Alkylmercury lyase poses a problem of mixed chemistry. The site considered here combines greasy aliphatic and aromatic side chains with acidic groups and exposed backbone, so a binder must cover nonpolar surface without stranding polar atoms that water would otherwise satisfy. All structures here are computed, and every effect on binding is a judgment drawn from a predicted interface rather than a measurement.

Target sequence: MKLAPYILELLTSVNRTNGTADLLVPLLRELAKGRPVSRTTLAGILDWPAERVAAVLEQATSTEYDKDGNIIGYGLTLRETSYVFEIDDRRLYAWCALDTLIFPALIGRTARVSSHCAATGAPVSLTVSPSEIQAVEPAGMAVSLVLPQEAADVRQSFCCHVHFFASVPTAEDWASKHQGLEGLAIVSVHEAFGLGQEFNRHLLQTMSSRTP

Starting binder, 94 residues: MIYYVADIFKDGFLVLRIISRSRKLVEKEAEILRKNGVKVKVKEMTKRQIAEEALKGFIQIYIDDKGNFYVRDFMESIYDYIYSLHKDIKEAKR

A model of the two together, with the target as the first chain:
């Protein structure tokens, strides 16, 4: 496959943006309803031609689909993972620990989050709302971060290394045994939530300024 | 860490960015595109600068060391941005 011909073809149809940023929040909100999301549903919500939805989804290469071609996951997923993300008594999942902390503000819902410490297997849980985290058990819960690697599948290069841990000392012990992971860092769950809030603020501001 | 990028313009707007650790690979693609009438600007960027601009939503294509390429998923851009914020906080505490 040659890059330049691929780009020349893209340039015949691309506009100012690929549209994935505009698609994210509507898609997350539809997934939060607990059912697969059709391209037709998404096109209606976005007020886009079906062709545009299809083209933008080709750029969202990590998107998960069921056998009927409906979307079941993009960060937030119907596919079972180690990161339970429960809203309105619907059991959903996330690709990683960080996702569970950033999505509630984007979808406007409170989630009950649970997982297991990646180092010890001990259960961890917390409640994540758009503005705060509560009921953090254990109270010293930590999150791992890595420098995202340039790779075709972000779930493999980032998400599979971003975990919850029962405590910072436990996470740091785990990290000492994983020195091959570039940019590996341990933060408290409160710090991770704060990073997510800053990202959410920036994303919303960027979206509001795109139509001068 | 320094990346090389080729910024591709359509009707005066940045619509696509090629990204690589390899200057040679980026300049090769830029040359081919220019020969086909495409306006291309090549420059250096840090990973932080790439992450900050990625949320604007233009298409990003990464070329790896082997010359393979992929379209960067928007979730990768989100994770890059969040990681860059972590580094800023860590540096500010020093």
């Amino acid at each position: 496959m040659k890059l330049a011909p691929y780009i020349l073809e893209l340039l015949t149809s691309v506009n100012r943006t690929n549209g994935t940023a505009d698609l994210l929040v509507p898609l997350l909100r539809e997934l939060a309803k607990g059912r697969p999301v059709s391209r037709t549903t998404l096109a209606g919500i976005l007020d886009w031609p079906a062709e545009r939805v299809a083209a933008v989804l080709e750029q969202a290469t990590s998107t998960e689909y069921d056998k009927d071609g409906n979307i079941i996951g993009y960060g937030l997923t119907l596919r079972e993972t180690s990161y339970v993300f429960e809203i309105d008594d619907r059991r959903l999942y996330a690709w990683c620990a960080l996702d569970t902390l950033i999505f509630p503000a984007l979808i406007g819902r409170t989630a009950r989050v649970s997982s297991h410490c990646a180092a010890t297997g001990a259960p961890v849980s917390l409640t994540v709302s758009p503005s705060e985290i509560q009921a953090v058990e254990p109270a010293g819960m930590a999150v791992s971060l890595v420098l995202p690697q340039e790779a075709a599948d972000v779930r493999q290069s980032f998400c599979c290394h971003v975990h919850f841990f029962a405590s910072v000392p436990t996470a740091e012990d785990w990290a000492s045994k994983h020195q091959g992971l570039e940019g590996l860092a341990i933060v408290s769950v409160h710090e991770a939530f704060g990073l997510g809030q800053e990202f959410n603020r920036h994303l919303l501001q960027t979206m509001s300024s795109r139509t001068p | 860490m320094i990346y090389y990028v080729a910024d591709i313009f359509k009707d005066g707007f940045l619509v696509l960015r090629i990204i690589s650790r390899s200057r040679k690979l980026v300049e090769k693609e830029a040359e081919i595109l220019r020969k086909n009438g495409v306006k291309v600007k090549v420059k250096e960027m840090t990973k932080r600068q790439i992450a900050e601009e990625a949320l604007k939503g233009f298409i990003q294509i990464y070329i790896d060391d082997k010359g393979n390429f992929y379209v960067r998923d928007f979730m990768e851009s989100i994770y890059d941005y969040i990681y860059s914020l972590h580094k800023d906080i860590k540096e500010a505490k020093r």

Each design mutates the template, the best binder so far. Mutated positions always belong to the binder, and the residues they contact belong to the target.

## Design 1

The mutations are valine 71 to proline, glutamate 76 to alanine and serine 84 to isoleucine. Val71 rests on target Tyr6 and Gln59, Glu76 on Val154, and Ser84 has no steady partner. Predicted binding goes up, making this the template. Pro71 meets Gln59 and Thr61, Ala76 keeps Val154, and Ile84 finds no partner. Removing a charge beside nonpolar Val154 may help, though no mutation is tested alone.

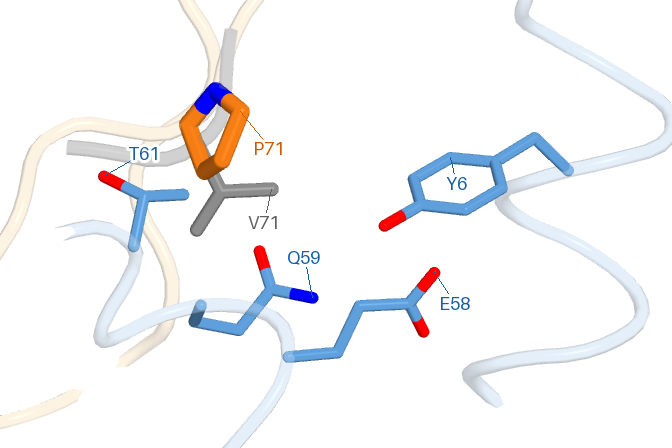
Valine 71 to proline near target Tyr6, Gln59 and Thr61, with the old side chain gray, the new orange and target residues blue. These views use one predicted model apiece and draw its polar contacts as dashes; the text goes by what most predictions agree on, which may be fewer bonds.

## Design 2

Leucine 55 to glycine accompanies isoleucine 59 to valine. Leu55 lies against target Phe199 and His202, and Ile59 against Gln59. The change is predicted to hurt binding badly. The binder shifts, Gly55 only grazes Gln149 and Glu150, and Val59 has no steady contact. Trimming both side chains may destabilize this placement.

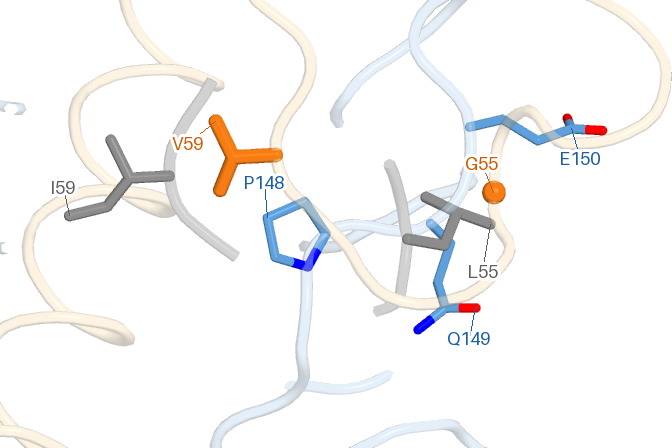
Leucine 55 to glycine and isoleucine 59 to valine near target Pro148, Gln149 and Glu150, with the old binder overlaid on the new pose.

## Design 3

This design combines lysine 10 to aspartate, phenylalanine 13 to lysine, lysine 56 to glutamate and alanine 76 to glutamine. The originals touch, respectively, target Leu11 and Val14; Arg16; Thr206 and Arg210; and Val154. The variant is expected to bind on par with the template, which stays. Asp10 and Lys13 largely disengage, Glu56 keeps a backbone hydrogen bond to Arg210, and Gln76 retains Val154. The lost contacts may be peripheral, or offset elsewhere.

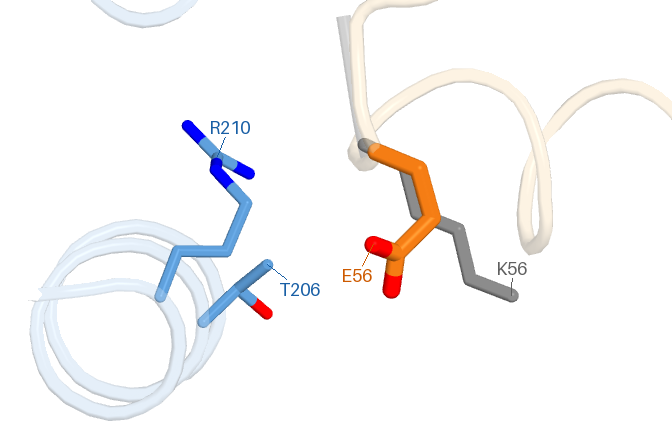
Lysine 56 to glutamate near target Thr206 and Arg210.

## Design 4

The mutations are lysine 10 to methionine, proline 71 to alanine and tyrosine 83 to leucine. Lys10 hydrogen-bonds to the backbone of target Leu11 and Val14, Pro71 touches Gln59 and Thr61, and Tyr83 covers Leu145 through Pro148 while bonding to Gly183's backbone. In the modelled complex, the variant is predicted to bind less favorably than the template. Met10 merely contacts Leu11, Ala71 nearly disengages, and Leu83 loses Pro148 and Gly183. Leucine's shorter reach and missing hydroxyl plausibly contribute.

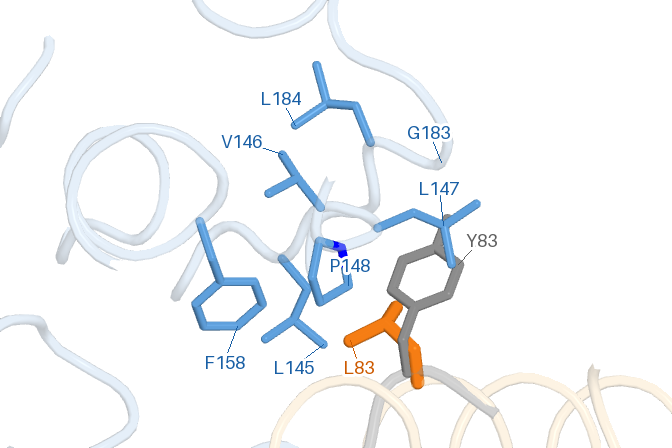
Tyrosine 83 to leucine beside target Leu145 through Pro148 and Gly183.

## Design 5

Leucine 16 to tyrosine comes with isoleucine 61 to asparagine. Both originals touch the target's first helix, Leu16 at Ile7 and Ile61 at Leu3 and Tyr6. Predicted binding drops steeply. No reliable placement emerges, so contacts cannot explain why; extra bulk and polarity on these strands may disturb the packing.

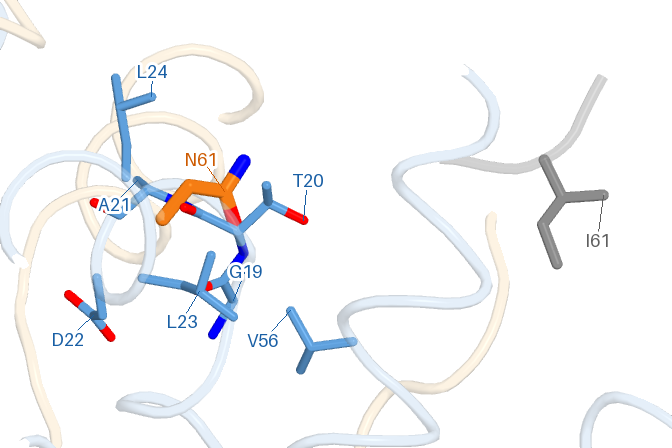
Isoleucine 61 to asparagine, overlaid on the earlier pose, with target Gly19 through Leu24 and Val56.

## Design 6

Here we have isoleucine 18 to valine, phenylalanine 74 to methionine, tyrosine 79 to glutamate and leucine 85 to glutamate. Ile18 touches target Leu3 and Ile7; Phe74, Thr20, Ala21 and Leu24; and Leu85, Glu198 and Phe199. Tyr79 sits among Leu98, Val154, Phe158 and Cys159, hydrogen-bonding to Asp99. The change is predicted to damage binding severely, and the pose is again uncertain. Placing carboxylates near Asp99 and Glu198, in otherwise greasy surroundings, is a likely cost.

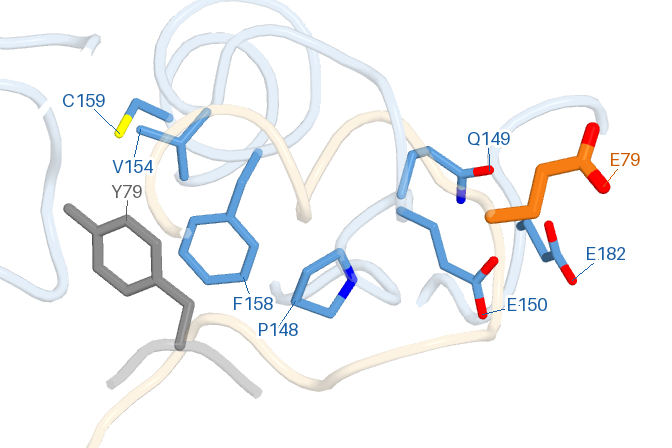
Tyrosine 79 to glutamate, overlaid on the earlier pose, near target Val154, Phe158 and Cys159.

## Design 7

Leucine 55 to glycine returns, with aspartate 80 to leucine. Leu55 contacts target Phe199 and His202, while Asp80 skims Pro148. The variant is expected to bind more strongly and becomes the template. Gly55 just brushes Ala151, while Leu80 bridges Ile7 and Pro148. The pose shifts, bringing binder Phe13 onto target Leu147 and Glu182 and resetting many other contacts. Since Gly55 also appears in design 2, replacing charge with hydrophobic bulk at 80 is the likelier benefit, though it is not isolated.

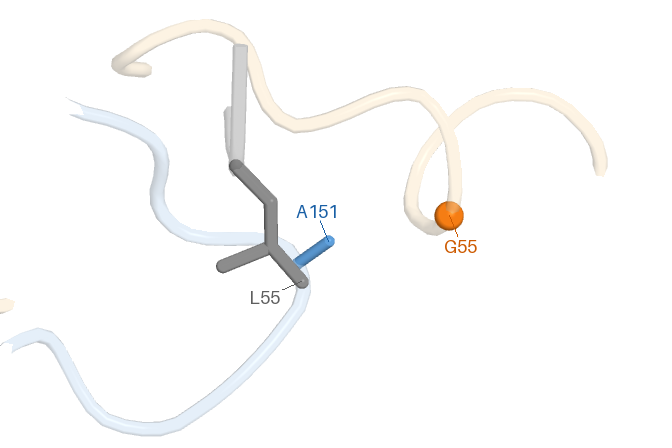
Leucine 55 to glycine near target Ala151, with the old binder overlaid on the new pose.

## Design 8

The mutations are aspartate 73 to tryptophan, phenylalanine 74 to methionine, methionine 75 to phenylalanine and isoleucine 84 to arginine. Asp73 hydrogen-bonds to target Thr61, Ser62 and Tyr74. Phe74 contacts Leu11, Val14, Thr20, Ala21 and Leu24; Met75, Tyr74 and Phe103; and Ile84, Leu3, Ala4 and Ile7. The modelled variant binds far less favorably. Trp73 moves to Ala151 and Ala152, Met74 keeps only Thr20 and Ala21, and Arg84 disengages. Phe75 gains neighbors, apparently too little to offset the lost hydrogen bonds and packing.

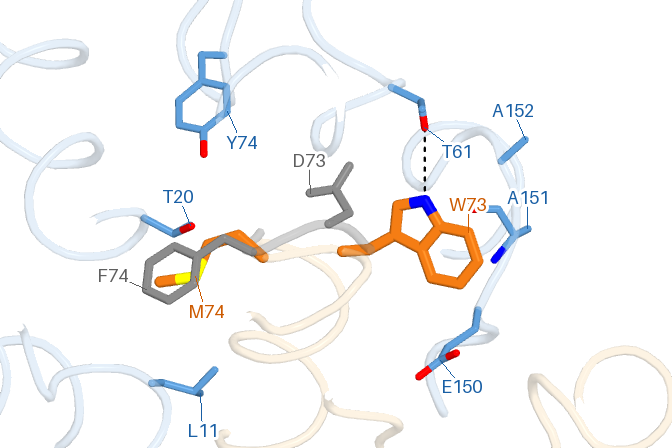
Aspartate 73 to tryptophan and phenylalanine 74 to methionine near target Thr20, Thr61, Tyr74 and Ala151.

## Design 9

Glutamate 29 to tryptophan joins glycine 57 to serine and tyrosine 79 to asparagine. Glu29 hydrogen-bonds to target Tyr6, Gly57 to Glu150's backbone, and Tyr79 to Asp99 from within its pocket. Predicted binding falls sharply. All three bonds disappear. Trp29 spreads over Tyr6, Glu9 and Leu10, but Ser57 makes only glancing contact and Asn79 retains just Pro148, probably leaving the pocket underfilled.

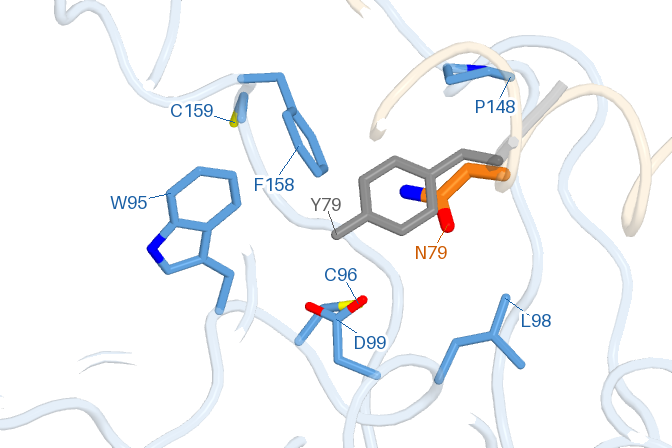
Tyrosine 79 to asparagine near target Asp99, Pro148, Phe158 and Cys159.

## Design 10

The mutations are phenylalanine 13 to leucine, isoleucine 59 to valine, leucine 80 to glutamate and lysine 90 to glutamate. Phe13 touches target Leu147 and Glu182; Ile59, Pro148 through Glu150; Leu80, Ile7 and Pro148; and Lys90, nothing steadily. The change is predicted to hurt binding. Leu13 nearly detaches, Val59 keeps only Pro148, Glu80 keeps only Ile7, and Glu90 approaches Glu191. Charge on nonpolar surface and repulsion between acids may both contribute.

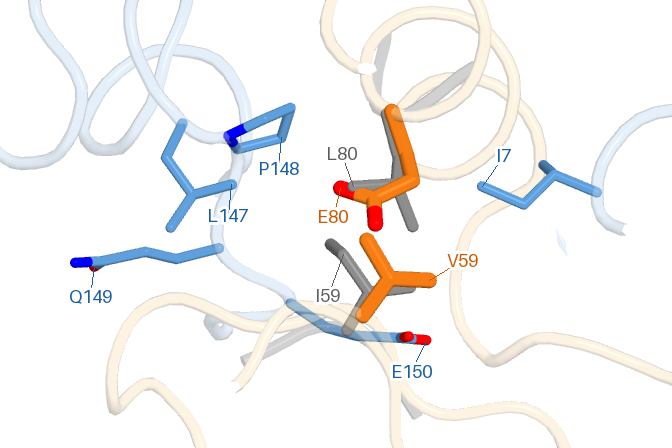
Isoleucine 59 to valine and leucine 80 to glutamate near target Ile7, Pro148 and Glu150.

## Design 11

Phenylalanine 74 to proline and tyrosine 79 to tryptophan alter the rings that contact the target's patch around Leu11 and Leu24 and its Asp99 pocket, respectively. The variant is expected to bind more weakly than the template. Pro74 touches only Thr20 and Gln59, and neighboring binder Asp73 loses its bonds to Thr61. Trp79 reaches Leu98 and Ile102 but makes no hydrogen bond to Asp99, suggesting that bulk alone is insufficient.

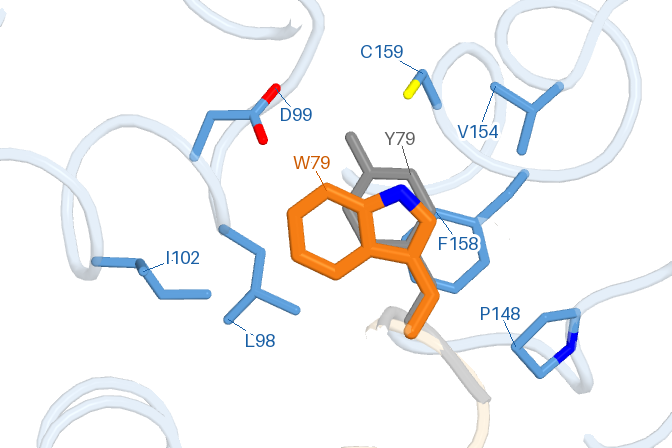
Tyrosine 79 to tryptophan among target Leu98, Asp99, Ile102 and Phe158.

## Design 12

Glutamate 29 to arginine is paired with lysine 56 to glutamine. Glu29 hydrogen-bonds to target Tyr6, while Lys56 has no steady partner. In the computed complex, the variant is predicted to bind less favorably. Gln56 remains free, and Arg29 touches Tyr6 without the bond. Binder Ile18 and Ile32 also lose Tyr6, so glutamate may help hold that ring in place.

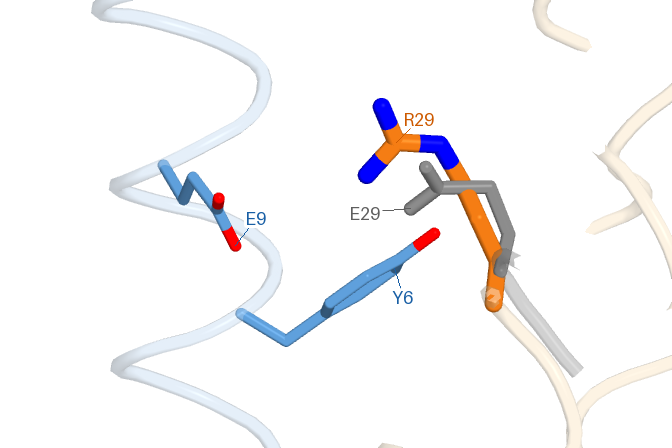
Glutamate 29 to arginine near target Tyr6 and Glu9.

## Design 13

This design combines glutamate 29 to leucine, tyrosine 79 to phenylalanine, tyrosine 81 to tryptophan and leucine 85 to phenylalanine. Glu29 and Tyr79 hydrogen-bond to target Tyr6 and Asp99. Tyr81 touches Ala4, Ile7, Leu8 and Phe199; Leu85, Ala4, Leu195 and Glu198. Predicted binding goes down sharply. Trp81 gains contacts and Phe85 keeps its neighbors, but Leu29 and Phe79 cannot supply the original hydrogen bonds. Leaving Asp99 covered without a partner may be especially costly.

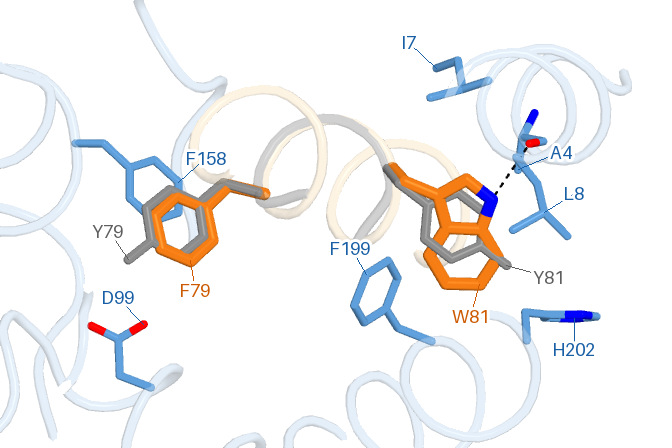
Tyrosine 81 to tryptophan and tyrosine 79 to phenylalanine near target Ile7, Asp99, Phe158 and Phe199.

## Design 14

The mutations are isoleucine 59 to lysine and isoleucine 78 to alanine. Ile59 lies along target Pro148 through Glu150, and Ile78 against Phe199. The change is predicted to weaken binding greatly. Lys59 finds no steady partner, even in Glu150, and binder Gln60 loses its backbone bond to that residue. Ala78 still touches Phe199 but presumably covers less of it.

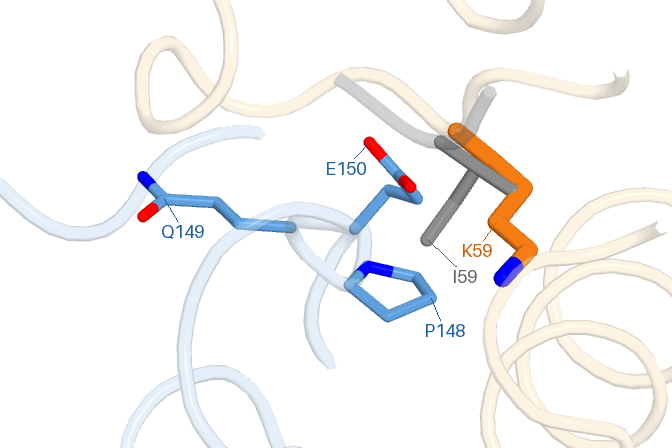
Isoleucine 59 to lysine near target Pro148, Gln149 and Glu150.

## Design 15

Isoleucine 59 to valine joins serine 77 to leucine, histidine 86 to tyrosine and aspartate 88 to glutamate. Ile59 contacts target Pro148 through Glu150, Ser77 grazes Ile7 and Leu11, His86 touches Leu145, Val187 and Leu195, and Asp88 bonds to the backbone of Leu3 and Ala4. The variant is expected to bind more strongly and becomes the template. Val59 keeps only Glu150, but Leu77 settles onto Ile7 and Leu11, Tyr86 adds Ala185, and Glu88 adds a bond to Lys2's backbone. Fuller packing and better capping of the target's first helix may share the credit.

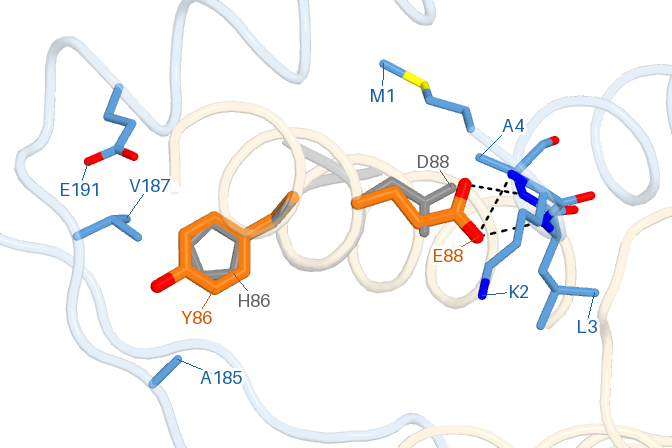
Aspartate 88 to glutamate and histidine 86 to tyrosine near target Met1 through Ala4, Ala185 and Val187.

## What the predictions favor

Design 15 is the best overall, carrying the mutations of designs 1, 7 and 15. Its modelled interface is confident, and its predicted binding far exceeds the starting binder's.

Final sequence: MIYYVADIFKDGFLVLRIISRSRKLVEKEAEILRKNGVKVKVKEMTKRQIAEEAGKGFVQIYIDDKGNFYPRDFMALIYLYIYILYKEIKEAKR

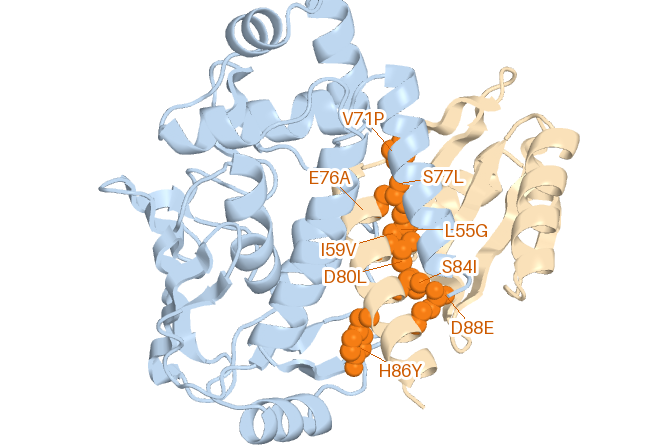
The final complex, with the target pale blue, the binder pale orange and side chains that differ from the start as orange spheres.

The binder's third helix carries most of the interface. The predictions favor nonpolar bulk at binder positions 77, 80, 81 and 84 against the target's first helix, at 78, 82 and 85 against Leu195 or Phe199, and an aromatic ring at 74 and 86. They also favor precise polar partners: binder Tyr79 for target Asp99, Tyr83 for Gly183, Asp73 for Ser62 and Tyr74, Glu29 for Tyr6, Glu88 for the amino-terminal backbone, and Lys90 for Glu191.

They disfavor charge at binder positions 59, 80 and 84, acids facing acids, smaller side chains at 74 or 78, and trading hydrogen bonds for bulk. Every replacement of Tyr79 or Glu29 accompanies weaker predicted binding, but because mutations always come in groups, each single-position preference remains an inference.